# Tuning a minibinder against a clostridial spore coat protein

The target, a spore coat protein from Clostridia (possibly a single domain of it): MANNQQTFNPNATFNWDTEAGAPQIDTKNLGIIQDQMHHEALAYKKCCMFTEWFTEQPLKDLSNRAAQHHKQHFDALMNYLNSHQ

The starting minibinder, 72 residues long: MSLEEEPEALRRLESLKPEILKKLFEILTSSSSSKSSMEEDFKEFLEEAKSELTEEEVKIIVEIFKLFIKEP

Backbone model:
Amino acid sequence: MANNQQTFNPNATFNWDTEAGAPQIDTKNLGIIQDQMHHEALAYKKCCMFTEWFTEQPLKDLSNRAAQHHKQHFDALMNYLNSHQ
Amino acid sequence: MSLEEEPEALRRLESLKPEILKKLFEILTSSSSSKSSMEEDFKEFLEEAKSELTEEEVKIIVEIFKLFIKEP
């Protein structure tokens, strides 16, 4: 993808007001979306920890698939913010 | 709990019934829950599953929960 701060980075601090210009979303809704994005990034990290911890391949596949779902949710929220300018 | 002390805990976790393990995993990795909501969901999970868990398994599951609830 073209910009790491505008794409998935589970370790990044999420601050839409400084990265892509302010989206046309009121402050309360922006805060809710940013908070949900942080929860998705945290869930992704937890799933990655399970993927590393599990020794059984089916469980590794399950946790990795869950990690990708959380990444997809994060990306969907980011796309929503980007589309409301 | 260190990773060196977790091989027995991990083996026990992987030996749980699939439905119990899936519920625990979903609680631990949920993106839609606050910390207090996760604690409530975890308590309900234990209440529902305790007849299928040994005391040792419960202790292990509680320790894993503590590790995952504190992620900064």

The site is mostly helical. The target's F50, W53, F54 and L59 form a hydrophobic surface, flanked by a loop carrying T55 and E56 and by a more polar stretch from Q36 to K46. In the starting design, binder helix 1 meets W53 and the loop, helix 2 lies against F50 and L59, the following loop reaches Q36 and E40, and helix 4 spans L42 to W53.

All structures are computed, and each mutation's effect is inferred from how a prediction model rates the interface, not measured. Each variant is built on and compared with the baseline, the best design so far.

## 1. L3K

L3K scores below the starting design and is dropped. The binder's L3, in helix 1, rests against target W53, whereas lysine finds no lasting partner. Binder E14 also loses its hydrogen bond to the backbone of target E56. A nonpolar side chain probably suits the indole ring better than a flexible, charged one.

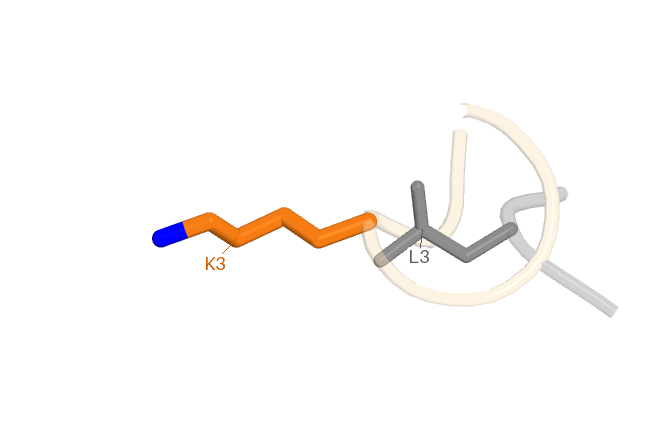
L3K with the old binder laid onto the new pose, the old side chain in gray and the new in orange; target residues, blue in other close-ups, are too distant to appear. Only one of the repeated predictions is pictured each time, with dashes for its possible hydrogen bonds; the text goes by what most predictions agree on, which may be fewer bonds.

## 2. E6L and L21I

Together, E6L and L21I bring a predicted gain, and both enter the baseline. In helix 1, E6 only grazes target W53, while leucine packs against it. In helix 2, isoleucine keeps L21's contact with target L59 and adds F54. Binder P7, L10 and R11 also gain contacts with target W53, F50 and T55, respectively. Fuller coverage of the aromatic surface is a likely cause, though neither mutation can be credited alone.

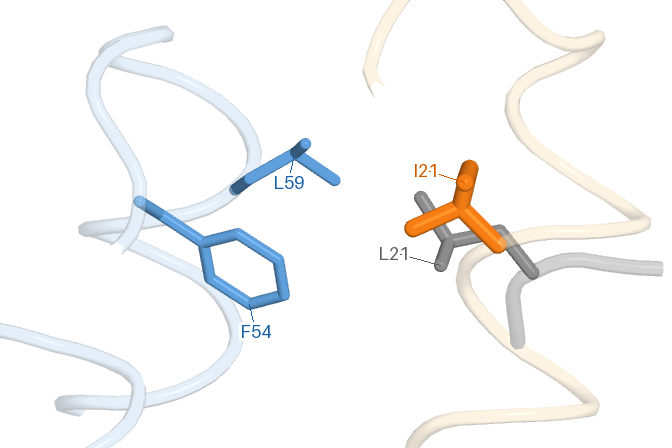
L21I beside target F54 and L59.

## 3. E14R and L28P

With E14R and L28P, the modelled interface deteriorates sharply, and the baseline stands. Binder E14 hydrogen-bonds to target T55 and to the backbone of T55 and E56. Binder L28 lies against target F50 and makes a backbone hydrogen bond to K46. The variant cannot be placed reliably, so its contacts are unknown. Arginine may be unable to replace glutamate as a hydrogen-bond acceptor, and proline may distort helix 2.

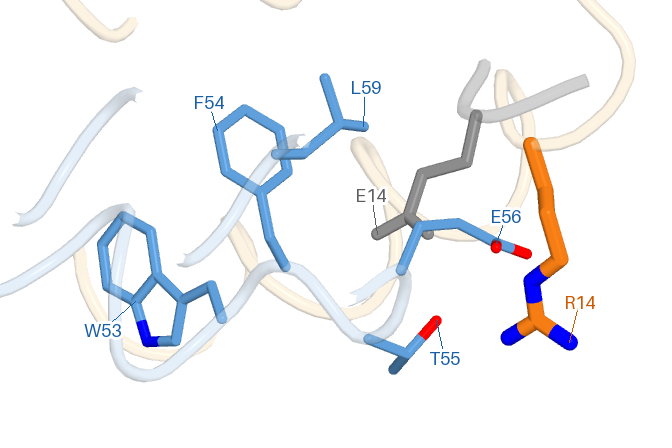
E14R laid onto the earlier design's pose, with target W53, F54, T55, E56 and L59.

## 4. E14F

E14F alone produces a large predicted loss and is discarded. Phenylalanine packs against target W53, F54 and L59, but the glutamate's hydrogen bonds to the loop vanish. Binder L10 also loses target F50, and I21 loses L59. Even beside a hydrophobic surface, a polar group matched to the loop appears to be worth more than another ring.

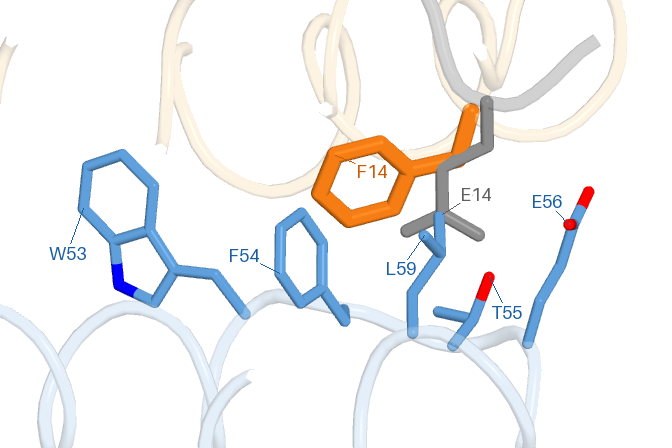
E14F among target W53, F54, T55, E56 and L59.

## 5. E71M and P72N

The predicted effect of E71M with P72N is positive, and the pair is carried forward. In the baseline, E71 has no stable target contact and P72 only brushes L42. Methionine now lies against target L42, K46 and M49, while asparagine meets L42 and hydrogen-bonds to K46. A flexible nonpolar chain beside a small polar one plausibly suits this mixed surface, but their shares of the gain are unresolved.

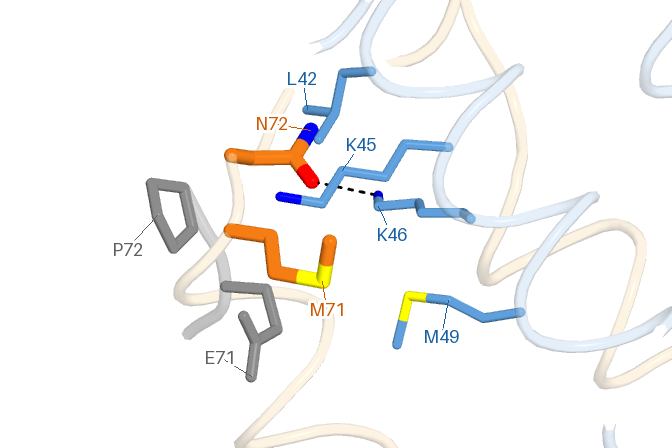
E71M and P72N with target L42, K45, K46 and M49.

## 6. L6Y and S31Y

Combining L6Y and S31Y is expected to hurt, so neither is kept. Position 6 contacts target W53 with either side chain. In the binder's loop, S31 hydrogen-bonds to target E40 and, through its backbone, to Q36. Tyrosine gives up both bonds and engages only H39, by packing and a backbone hydrogen bond. That trade may outweigh the new contacts of binder L10, R11 and L67 around target W53 and F54, although L6Y could also contribute.

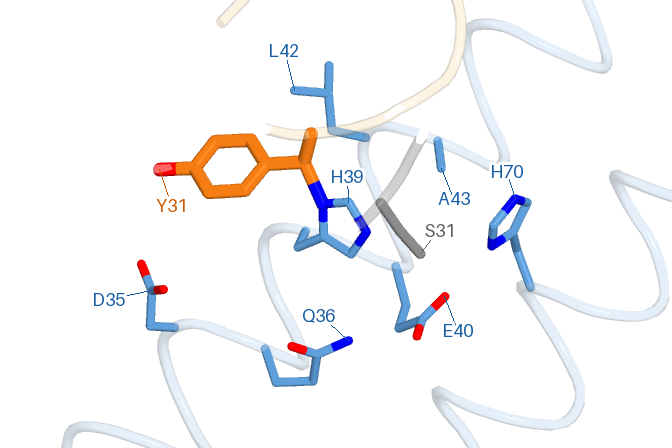
S31Y with nearby target residues including Q36, H39, E40 and H70.

## 7. I20V

I20V scores level with the baseline and is not adopted. Neither residue at this helix 2 position keeps in contact with the target, which probably explains why removing one carbon matters little.

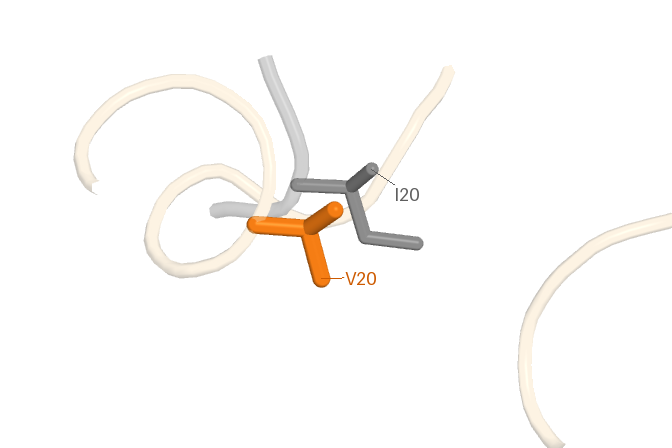
I20V, with no target residue near enough to draw.

## 8. P7I and L28D

The variant carrying P7I and L28D scores far below the baseline and is set aside. Beforehand, binder P7 contacts target W53 and L28 contacts F50; afterward, the model finds no dependable arrangement. Burying aspartate against a phenyl ring could be costly, and replacing proline could alter helix 1. This comparison alone cannot separate the two.

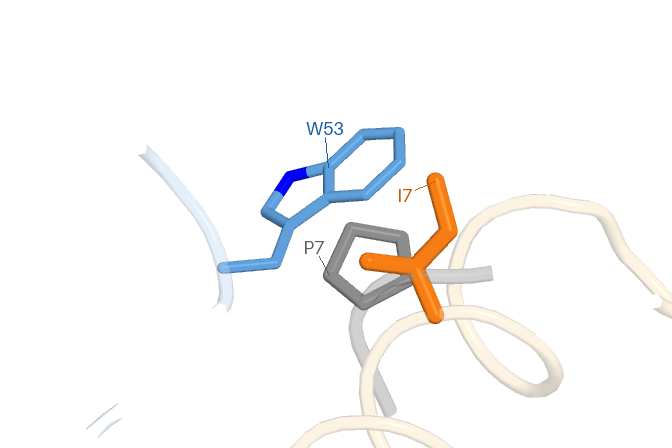
P7I laid onto the earlier design's pose, beside target W53.

## 9. E14D and N72F

A large predicted loss follows E14D and N72F, leaving the baseline unchanged. In this baseline's model, binder E14 only skims target T55 and E56, while N72 contacts L42 and hydrogen-bonds to K46. The variant's placement is uncertain. Aspartate keeps the charge but may be too short to reach the loop, and a phenylalanine side chain cannot supply asparagine's hydrogen bond.

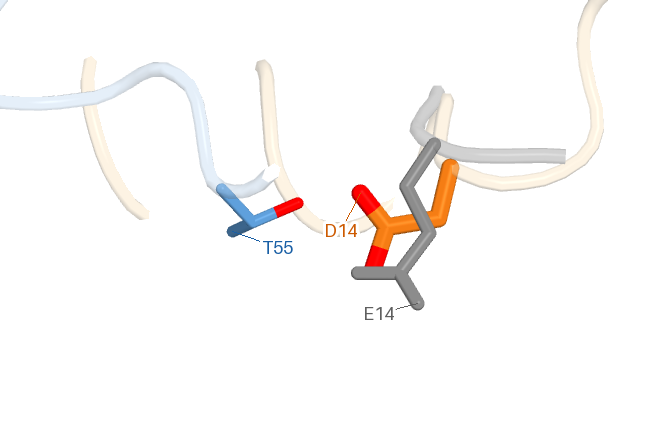
E14D laid onto the earlier design's pose, near target T55.

## 10. P7I

With P7I alone, the modelled interface improves greatly, giving a new baseline. Like proline, isoleucine packs against target W53, but its surroundings change. Binder L10 gains target F54, R11 hydrogen-bonds to the backbone of W53, and the backbone of T29 bonds to H70, while L6 loses its W53 contact. Restoring a backbone NH may let helix 1 settle more favorably. Since variant 8 shares this starting point, its loss now points to L28D.

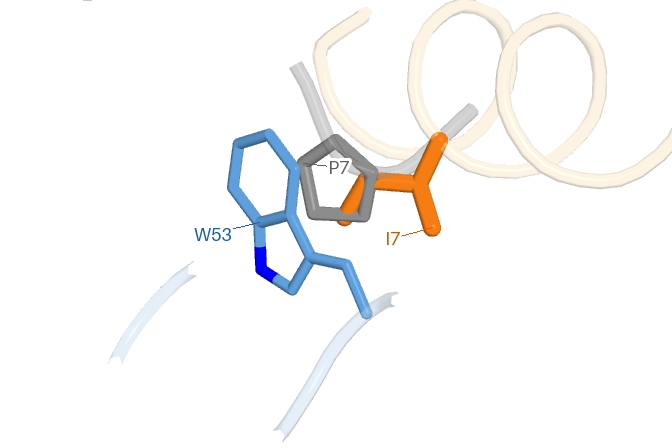
P7I beside target W53.

## 11. K22Q and F68Y

K22Q with F68Y has a strongly negative predicted effect, and both are dropped. Binder K22 lies along target L59 and L62, and F68, in helix 4, sits among K46, M49, F50 and W53. No trustworthy pose emerges for the variant. Tyrosine's hydroxyl may be hard to accommodate in this largely nonpolar setting, or glutamine may pack less well than lysine's longer hydrocarbon stem.

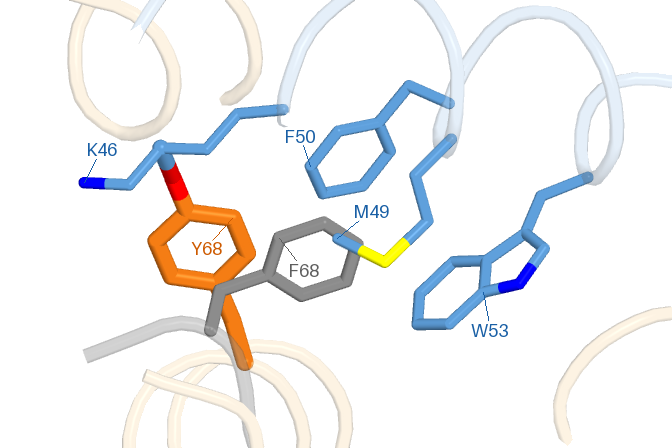
F68Y with target K46, M49, F50 and W53.

## 12. E14F and F68D

E14F and F68D together are expected to hurt severely and are not retained. The variant cannot be positioned with confidence. E14F, already unfavorable alone, removes the side chain that hydrogen-bonds to the target's T55–E56 loop. F68D plausibly adds to the damage by offering a short, charged group to target M49, F50 and W53.

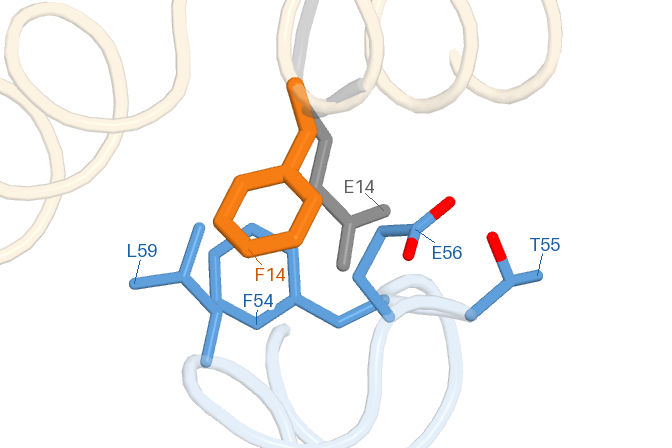
E14F laid onto the earlier design's pose, with target F54, T55, E56 and L59.

## 13. F25V and E39A

Pairing F25V with E39A scores far below the baseline, which stays in place. Binder F25 reaches from helix 2 to target C47, F50, F54, L62, S63 and A66, whereas binder E39, in helix 3, has no persistent target partner. The new contacts cannot be determined. Valine is probably too small to cover the same surface, though an indirect effect of E39A remains possible.

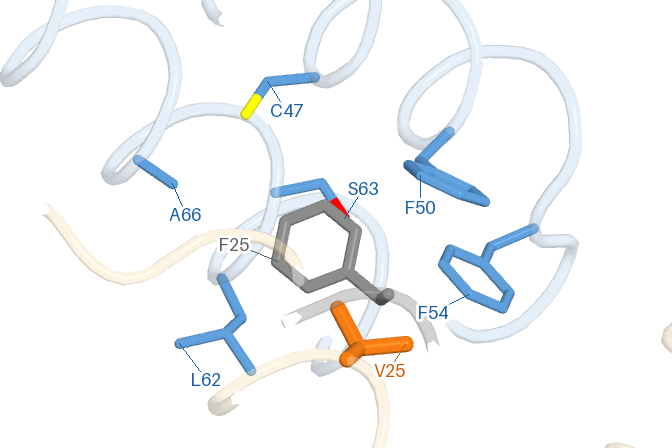
F25V with target C47, F50, F54, L62, S63 and A66.

## 14. I7V and L67I

The predicted effect of I7V and L67I is about neutral, so the baseline is kept. Both positions still contact target W53. Binder R11 gains a hydrogen bond to the backbone of target E52, while L10 loses F50 and F54. These changes may offset each other, and W53 seems to accept similar branched side chains here.

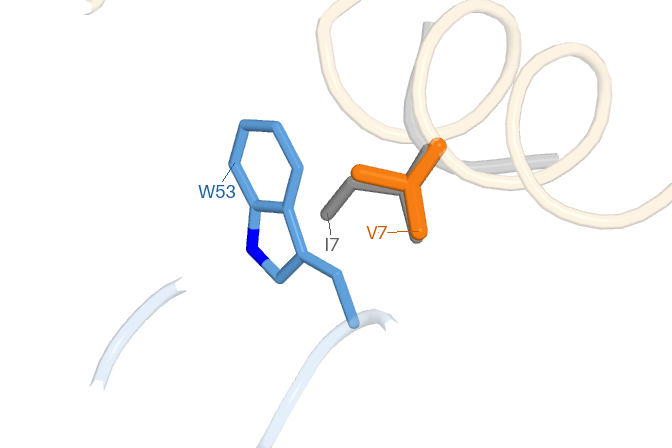
I7V beside target W53.

## 15. L28E and F68W

L28E and F68W cause a steep predicted loss and are rejected. Both original residues contact target F50 and K46, and the variant has no reliable placement. Glutamate would bring charge to the F50 ring, echoing L28D, while tryptophan may be too bulky for the space that F68 fills.

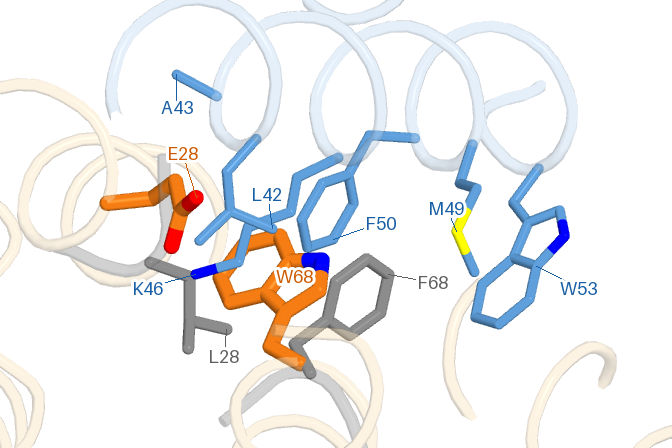
F68W and L28E laid onto the earlier design's pose, with target residues including K46, M49, F50 and W53.

## 16. L3K and S31A

Under L3K and S31A, the modelled interface deteriorates greatly, and neither is carried forward. The pose is too uncertain to read. L3K cost a contact with target W53 in variant 1, and alanine lacks the hydroxyl with which S31 can bond to target E40. Weakening these two separate attachment points may account for the size of the loss.

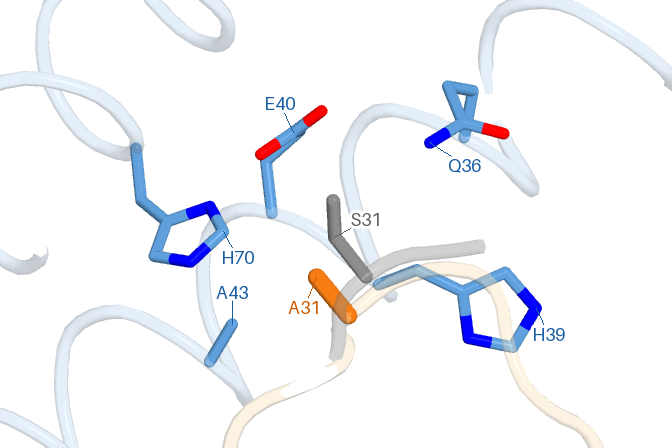
S31A laid onto the earlier design's pose, with target Q36, H39, E40, A43 and H70.

## 17. F25V and S31A

F25V combined with S31A scores far below the baseline and is discarded. Again the model cannot settle on a pose. The variant shrinks the side chain covering target F50 and F54 and removes the hydroxyl facing E40. Each mutation has appeared in another unfavorable pair, which casts suspicion on both without isolating either.

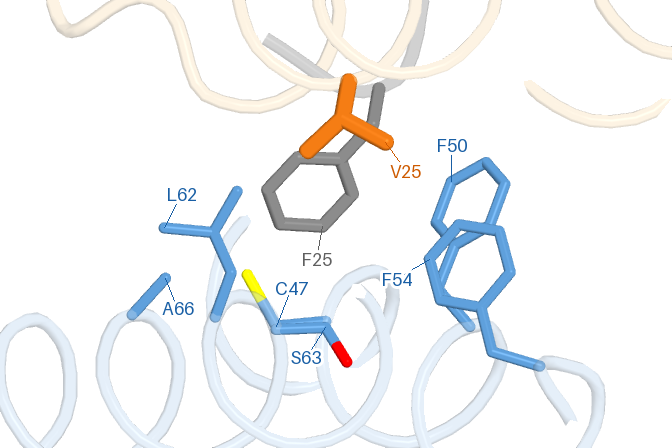
F25V laid onto the earlier design's pose, with target C47, F50, F54, L62, S63 and A66.

## 18. M38I

M38I brings no appreciable predicted change and is not kept. In helix 3, methionine and isoleucine alike only graze target K46. The backbone hydrogen bond from binder T29 to target H70 disappears, apparently at little cost.

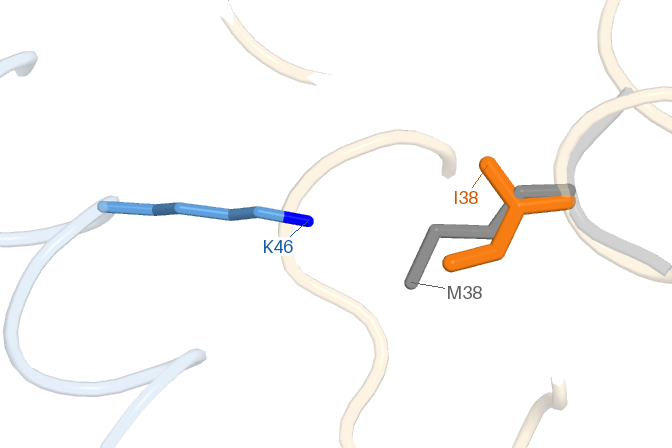
M38I near target K46.

## The best design and what the target favors

The best design is variant 10, which carries E6L, P7I, L21I, E71M and P72N. It scores far above the starting design, and its interface is predicted with confidence.

Its sequence: MSLEELIEALRRLESLKPEIIKKLFEILTSSSSSKSSMEEDFKEFLEEAKSELTEEEVKIIVEIFKLFIKMN

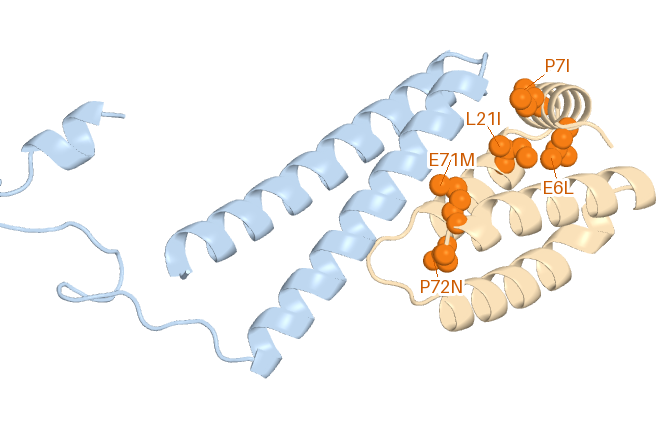
The whole final complex, with the target in pale blue, the binder in pale orange and the side chains that differ from the start as orange spheres.

The predictions favor broad nonpolar coverage of the target's F50, W53, F54 and L59. Binder L3, I7, L10, I21, L28 and L67 supply aliphatic side chains, and F25 and F68 supply phenyl rings. Isoleucine is strongly preferred to proline at position 7, where valine also appears tolerated. At the C-terminus, M71 and N72 are favored as a pair against target L42, K46 and M49.

Around this core, the models favor specific polar partners: glutamate at binder position 14 for the target's T55–E56 loop and, on evidence from paired mutations, serine at 31 for target Q36 and E40.

The clearest things to avoid are lysine at 3, phenylalanine at 14 and aspartate at 28. Paired variants also argue, less directly, against other replacements at 14 and 28, a smaller residue at 25, and a more polar or larger one at 68. Conservative changes at 20 and 38, which scarcely engage the target, are expected to make little difference.